Mutational series of a minibinder against a Bacteroidota lipocalin family protein

The target is a lipocalin family protein from Bacteroidota.

Target sequence: MKKTLLILLAFPVLFFTSCSGDDDSAPPIETTSLFGTWDLDYYIQNNDVIENISCNDQITYNFTNTKTYTKTTFAGEGSTRCVVAVIVNGTWENLGDNQFRLTPNGSSSNQNLTITFLDSFRKFSIKYNTNFTEVYAKRN

Starting binder sequence: QKFKKLRASYIDGVITVVDIEDNDKPVEVKEVKPYSDNLMPFRVGGFKITIPKGNTQDVQVLVD

Computed backbone of the complex, before any changes:
């Protein structure tokens, strides 16, 4: 009798562990929606919408579920066959209220970005000021 | 592909870049016309980098 009870207790512990059922600890949709790779789609500079991003203007972000990011910029003639030119690595955090903190490695200060999701979370914008906004699209 | 590890800062209106693999020796920069007071583009080795005002960051830059 007592030995059978110990086996049953061990089984519920394994079941509980498999079930990670703490639903009230789920990350916000904006946090999980940011995971992945995003390419600069267009930018707005002094009210001009600049599409057809050249390699020299191209920016890619990758955000991980372990709160790291990579920002990559490129070089090349035209807009195809771009070569990786500059890499920034760091950590990121969702502060809420459309504020995200990016901390580049080696930085003694942090950078807060206003990130707004668009197009059913398939795009996001970064607004730097009234005259400069970048819009990113999720890579397929 | 070879990358050089640099530290860039935009402090008090000044862009400073040093080679952190070579005793923080200064690296030549060419400033580009800024988009705004808060975001400063500059060039190192022909490659464009942007840095927010008041920020310092490590960057890896392609070299030949």
């Amino acid at each position: 009798m007592k030995k059978t009870l110990l086996i049953l207790l061990a089984f519920p512990v394994l079941f509980f562990t498999s079930c990670s059922g703490d639903d009230d600890s789920a990350p916000p949709i904006e946090t999980t929606s940011l995971f992945g790779t995003w390419d600069l789609d267009y930018y707005i500079q002094n009210n001009d919408v600049i599409e057809n991003i050249s390699c020299n203007d191209q920016i890619t972000y990758n955000f991980t579920n372990t709160k790291t990011y990579t920002k990559t910029t490129f070089a090349g003639e035209g807009s195809t066959r771009c070569v990786v030119a500059v890499i920034v690595n760091g950590t990121w955090e969702n502060l809420g209220d459309n504020q995200f903190r990016l901390t580049p490695n080696g930085s003694s200060s942090n950078q807060n970005l206003t990130i707004t999701f668009l197009d059913s979370f398939r795009k996001f914008s970064i607004k730097y000021n009234t005259n400069f906004t970048e819009v990113y699209a999720k890579r397929n | 592909q070879k990358f050089k590890k640099l530290r860039a800062s935009y402090i008090d209106g000044v862009i400073t870049v040093v080679d952190i693999e070579d005793n923080d020796k200064p690296v030549e920069v060419k400033e580009v016309k800024p988009y705004s007071d808060n975001l400063m583009p500059f060039r190192v080795g022909g490659f464009k980098i942007t840095i927010p005002k008041g920020n310092t960051q490590d960057v890896q830059v392609l070299v030949d």

All structures here are computer models, and the effects on binding are predicted from them rather than measured.

Step 1 applies S36→A/N55→I to the starting binder. Predicted affinity increases greatly, and the variant becomes the template, the design on which further mutations are made. In binder strand 6, N55 hydrogen-bonds to target S107 and S109, whereas isoleucine lies against target S109, N110 and Q111. In a binder loop, S36 gives up a hydrogen bond to target N129, and the alanine rests on target F132. Elsewhere, binder N38 gains a hydrogen bond to the backbone of target Y128, and binder T50 gains one to target K71. Both mutations trade polar bonds for packing, which may cost less desolvation, but their shares of the gain cannot be separated.

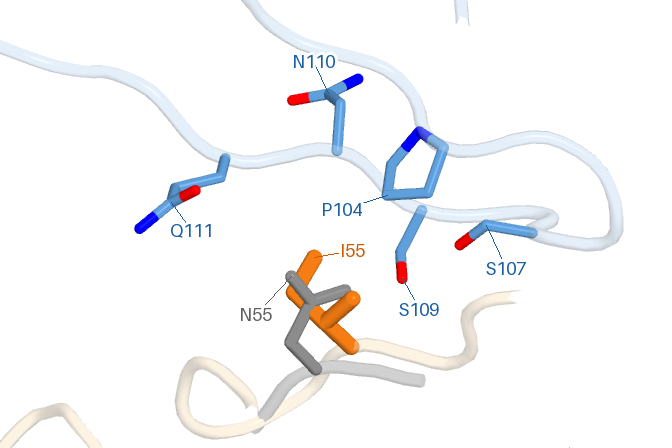
Binder N55→I, with the old side chain in gray, the new one in orange, and target P104, S107, S109, N110 and Q111 in blue. These views use one predicted model apiece and draw its polar contacts as dashes; a bond that most other predictions lack is treated as absent in the text.

Step 2, Q1→M/T50→M, is predicted to be deleterious, so the template stays. At the binder's N-terminus, glutamine and methionine alike only graze target V83 and V84. In strand 5, T50 loses its hydrogen bond to target K71, and the methionine hardly reaches that lysine. Removing a hydroxyl without gaining any packing is the likelier cause, though neither mutation is tested alone.

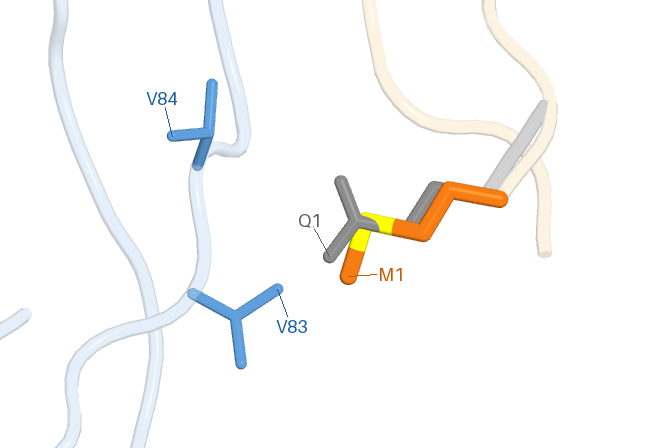
Binder Q1→M beside target V83 and V84.

Step 3 introduces L39→R/L62→P. Predicted binding is weaker, and the pair is dropped. L39, in binder strand 4, sits against target Y128 and F132. Arginine keeps F132 and forms a salt bridge with target E134, but leaves Y128. In strand 6, P62 still touches target A85 but lacks the leucine's backbone hydrogen bond to it, as expected of a residue with no amide hydrogen. Binder Y35 and A36 also come away from target F132, and binder N38 loses its bond to Y128. The salt bridge and a new contact between binder V59 and target V86 apparently do not cover these losses.

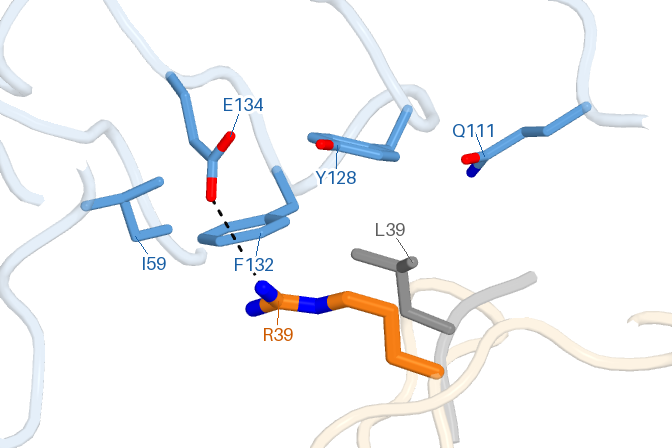
Binder L39→R among target I59, Q111, Y128, F132 and E134.

Step 4 tests F3→Y/I55→N and gives a large predicted loss, leaving the template unchanged. In the template, F3 of strand 1 lies on target V84 and I87, and I55 on target S109, N110 and Q111. The variant cannot be placed reliably on the target, so its contacts are unknown. Both mutations add polarity at packing positions, which is a plausible but unconfirmed explanation.

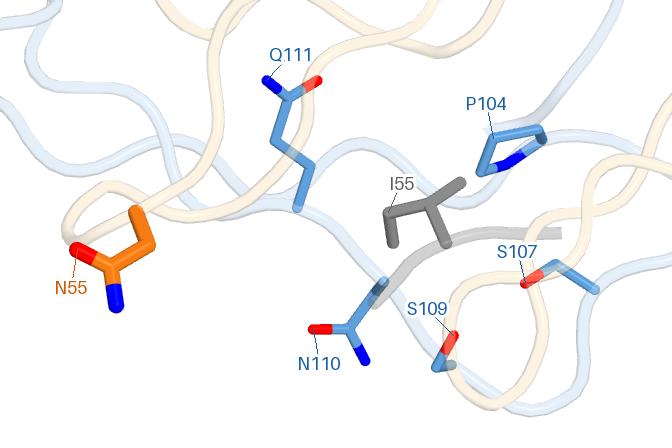
Binder I55→N, with the variant superimposed on the template's pose, near target P104, S107, S109, N110 and Q111.

Step 5, F3→L/I55→M, is far inferior by the score and is not kept. Again the model finds no trustworthy binding arrangement to compare with the template's packing. Since both replacements are hydrophobic, nonpolar character alone seems insufficient. The flat ring of binder F3, the branched shape of binder I55, or both may be needed.

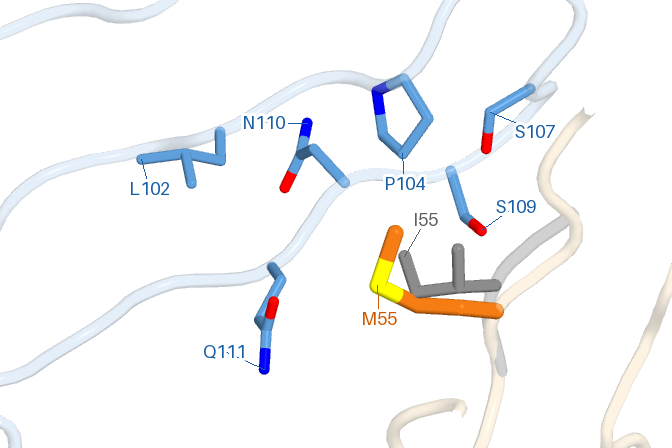
Binder I55→M with target L102, P104, S107, S109, N110 and Q111.

Step 6 makes R7→Y/N38→M. Predicted affinity decreases sharply, and the template stands. Position 7 in binder strand 1 only brushes target G106 with either side chain. The binder's loop residue N38 hydrogen-bonds to the backbone of target Y128, while methionine makes only marginal contact there. Binder V59 also loses its packing against target V88. These losses may contribute, but an effect of Y7 on the binder's own fold cannot be excluded.

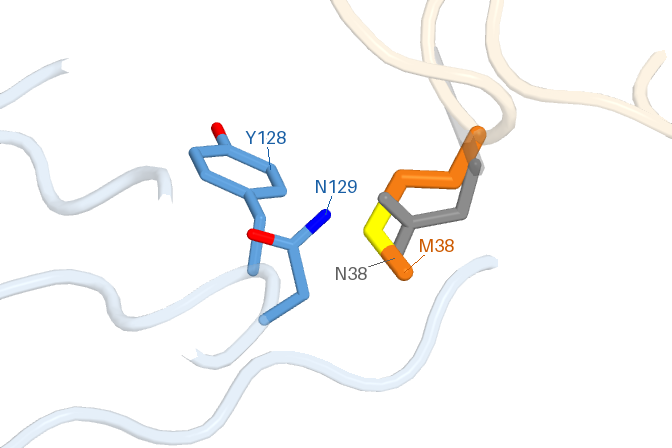
Binder N38→M next to target Y128 and N129.

Step 7 is the single mutation T50→Y, which gives a predicted loss and is set aside. The threonine's hydrogen bond to target K71 disappears, and the tyrosine merely skims that lysine. Binder L39 also loses contact with target F132. In this template, the ring seems to find no packing that would repay the lost bond.

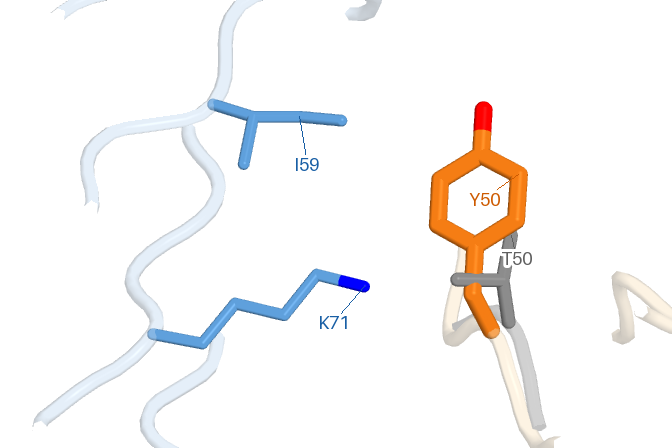
Binder T50→Y near target I59 and K71.

Step 8, L39→H, is predicted to be neutral, and the template keeps its leucine. Histidine stays against target Y128 but not target F132, and binder N38 no longer bonds to the Y128 backbone. The contacts do not explain why this costs so little. The result does suggest that the N38 bond is dispensable, and that its loss alone is unlikely to account for step 6.

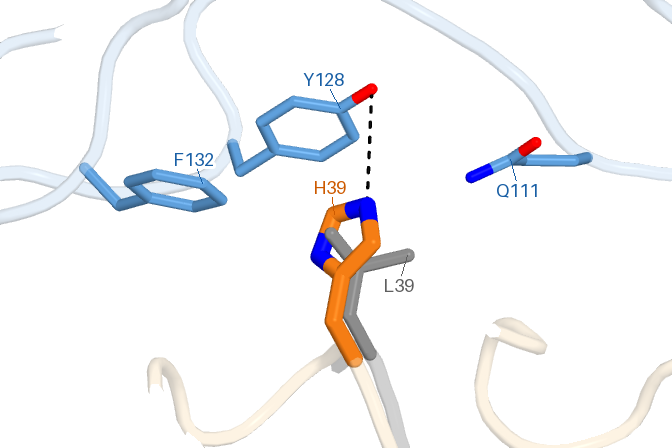
Binder L39→H with target Q111, Y128 and F132.

Step 9 introduces P52→G. Predicted binding is stronger, and G52 enters the template. Proline in this binder loop rests against target Q111, which glycine scarcely touches. Binder N38 now forms a backbone hydrogen bond with Q111, while binder A36 loses its contact with target F132. Removing the rigid proline ring may give the loop the room or flexibility to let other residues settle around Q111.

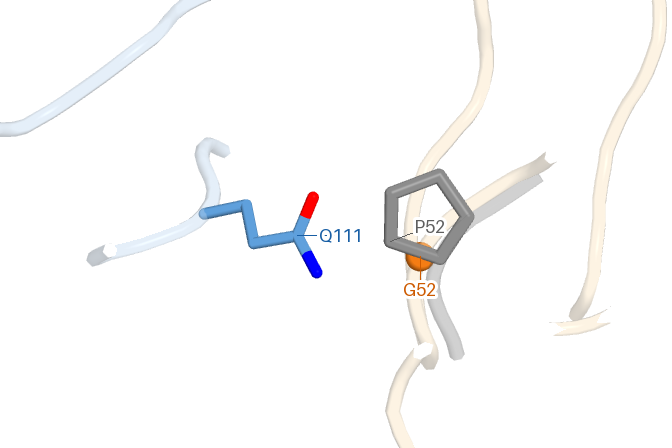
Binder P52→G beside target Q111.

Step 10, L39→Y/T56→Y, leaves predicted affinity about the same and is not adopted. Binder Y39 retains the leucine's contacts with target Y128 and F132 and also reaches target E134. In strand 6, Y56 preserves the threonine's backbone hydrogen bond to target S107 and adds packing on that serine. Binder K48 gains a backbone hydrogen bond with target T73, while binder G54 loses one with target S109. The gains and losses may cancel, and one mutation could be masking the other.

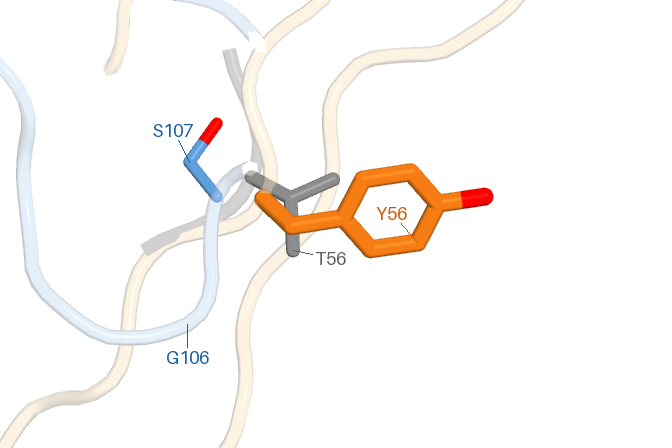
Binder T56→Y alongside target G106 and S107.

Step 11 combines Y35→L/T50→Y. The pair is predicted to be beneficial, and both mutations join the template. In the binder loop, L35 keeps the tyrosine's contact with target F132 and adds a backbone hydrogen bond to target N129. Binder Y50 gives up the threonine's bond to target K71, but now lies against target I59 and T73. Binder K48 gains a backbone hydrogen bond with T73 as well.

The same T50→Y is a predicted loss in step 7, where the ring lacks this packing. L35, the G52 now in the template, or both may shift the binder enough to seat it. Alternatively, L35 may supply most of the gain itself.

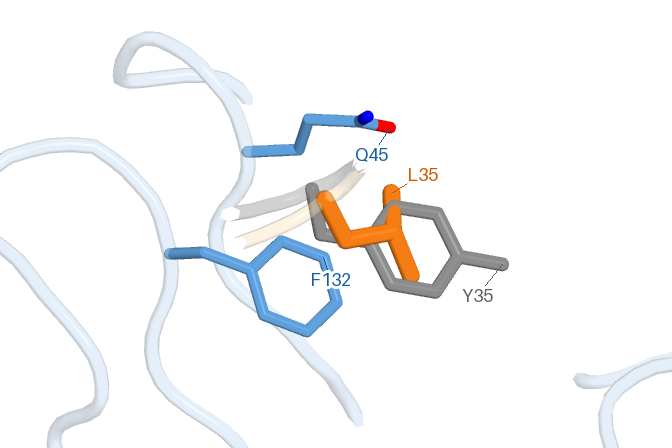
Binder Y35→L near target Q45 and F132.

Step 12 tests G52→W. Predicted binding is much weaker, so glycine stays. Where glycine hardly meets target Q111, tryptophan presses on target Q111, L113 and Y128. However, the backbone hydrogen bonds from binder N38 to target Q111 and from binder K48 to target T73 both vanish, as does the contact of binder Y50 with target I59. The bulky indole probably makes its own contacts at the expense of the wider fit, consistent with the predicted preference for glycine over proline here.

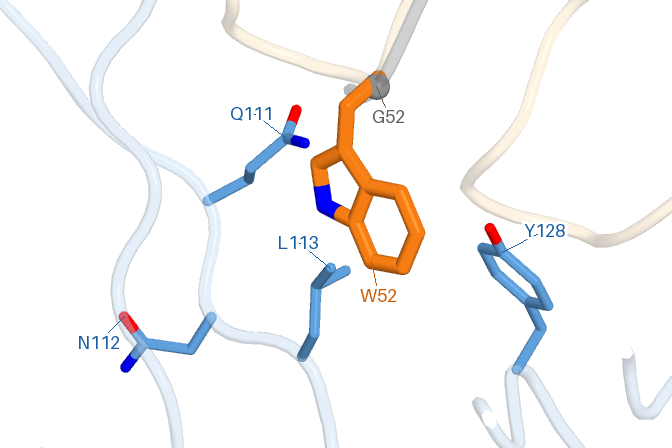
Binder G52→W among target Q111, N112, L113 and Y128.

Step 13, Q60→E/V63→I, is level with the template by the score and is not carried forward. Position 60 in binder strand 6 pairs with target I87 through a backbone hydrogen bond, which glutamate makes just as glutamine does. Binder position 63 has no persistent target contact as either valine or isoleucine. Neither side chain appears to matter much to the interface.

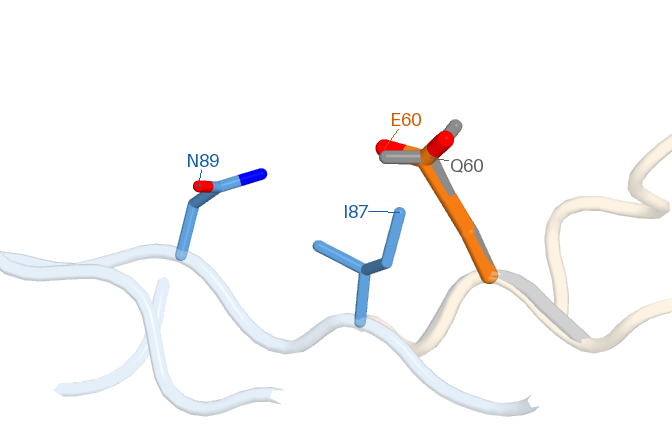
Binder Q60→E with target I87 and N89.

Step 14 makes T56→L, and the result is a large predicted loss. The template retains T56. The threonine's backbone hydrogen bond to target S107 is absent with leucine, which only grazes target P104, and binder Y50 slips off target T73. Size alone is an unlikely cause, because the larger tyrosine keeps the S107 bond in step 10. Threonine and tyrosine both favor extended strands more than leucine does, so local backbone geometry may be what matters.

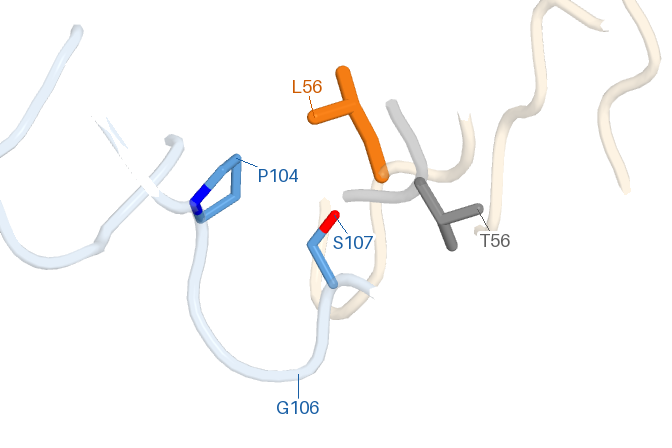
Binder T56→L near target P104, G106 and S107.

Step 15 applies F3→V/L62→R. Predicted affinity decreases steeply, and both mutations are discarded. Binder F3 covers target V84, A85 and I87, whereas the shorter valine holds no lasting contact. Binder R62 keeps both the packing and the backbone hydrogen bond that leucine makes with target A85, and adds contact with target V83. The contacts therefore point to the missing phenyl ring. This agrees with steps 4 and 5, although F3 is never mutated alone.

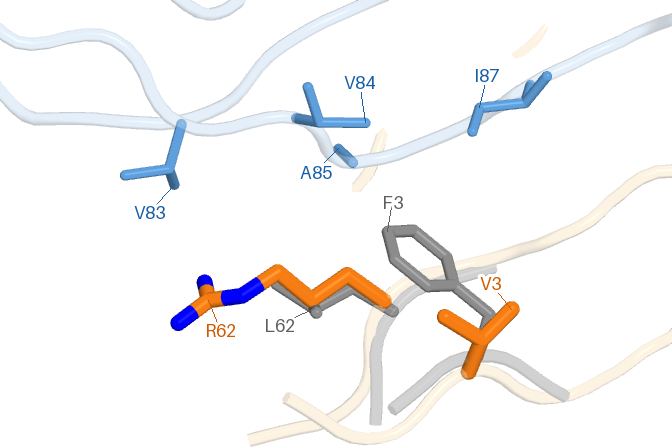
Binder F3→V/L62→R with target V83, V84, A85 and I87.

Step 16, R7→K/L39→F, is predicted to be strongly deleterious, and the template is unchanged. Binder K7, like arginine, is at the edge of contact with target G106. Binder F39 keeps target Y128 and F132 and adds target E134, just as tyrosine does in the neutral step 10. The contacts do not explain the loss. Both variants that replace binder R7 fare very poorly, which could reflect a role within the binder, but each carries a second mutation.

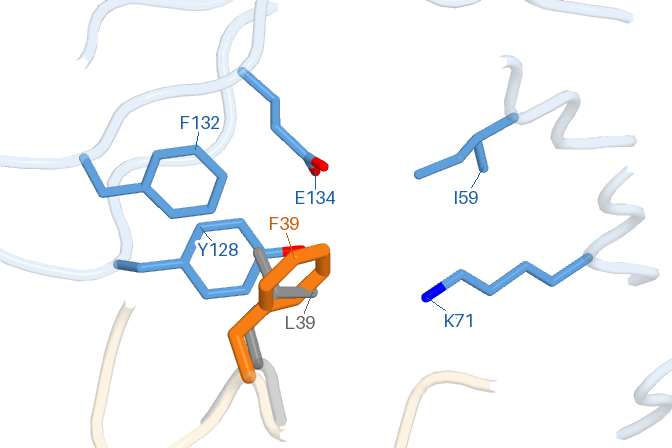
Binder L39→F among target I59, K71, Y128, F132 and E134.

Step 17 introduces L35→H. The variant is far inferior by the score, and L35 is kept. Leucine lies on target F132 and makes a backbone hydrogen bond to target N129, while histidine has only glancing contact with target Q45 and N129. Binder K48 also loses its bond to target T73, and binder Y50 leaves both target I59 and T73. A more polar residue at position 35 seems to unseat strand 5 as well as its own loop, supporting the idea that L35 helps position Y50.

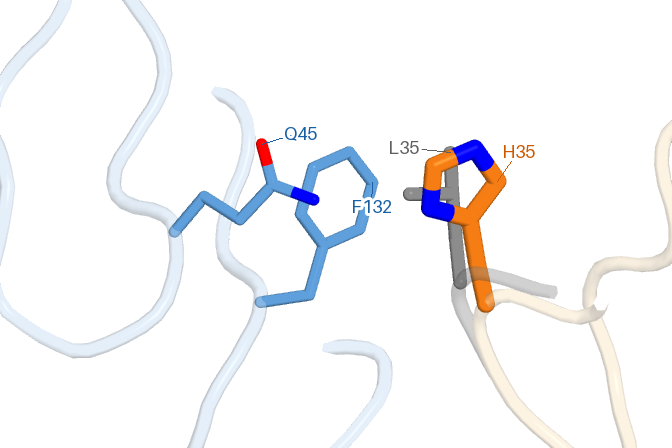
Binder L35→H beside target Q45 and F132.

The best design overall is the template from step 11, which carries Y35→L/S36→A/T50→Y/P52→G/N55→I. Its predicted binding is far stronger than that of the starting binder, and its interface is modelled with confidence.

Final binder sequence: QKFKKLRASYIDGVITVVDIEDNDKPVEVKEVKPLADNLMPFRVGGFKIYIGKGITQDVQVLVD

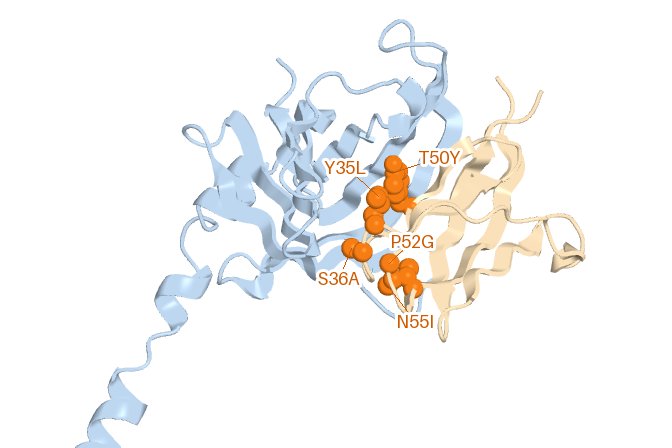
The whole final complex, with the target in pale blue, the binder in pale orange, and the side chains that differ from the start as orange spheres.

The predictions favor a binder that pairs a strand with the target's backbone and surrounds that pairing with well-fitted nonpolar side chains. In strand 6, binder D58, Q60 and L62 bond backbone to backbone with target N105, I87 and A85, while binder G54 and T56 make backbone hydrogen bonds with target S109 and S107. Side chains that preserve these bonds can be tolerated, as glutamate is at position 60. Binder F47, I49, Q57 and V59 cover target A75, A85, V86, V88 and P104, and binder K48 forms a salt bridge with target D57, though none of these five positions is varied.

Among the binder positions that are varied, the models prefer phenylalanine at 3 against target V84, A85 and I87, and isoleucine at 55 against target P104, N110 and Q111, both on the evidence of paired mutations. They favor leucine at 35 on target F132, together with tyrosine at 50 on target I59 and T73, and a small, flexible glycine at 52. Leucine at 39 suits target Y128 and F132, and no replacement tested there gives a predicted gain.

The predictions argue against histidine at binder position 35, bulk at 52 and leucine at 56. Less directly, they argue against proline at 62 and against replacing F3, R7, N38 or I55. Extra contacts at one position appear worthwhile only when the backbone bonds and packing across the rest of the interface survive.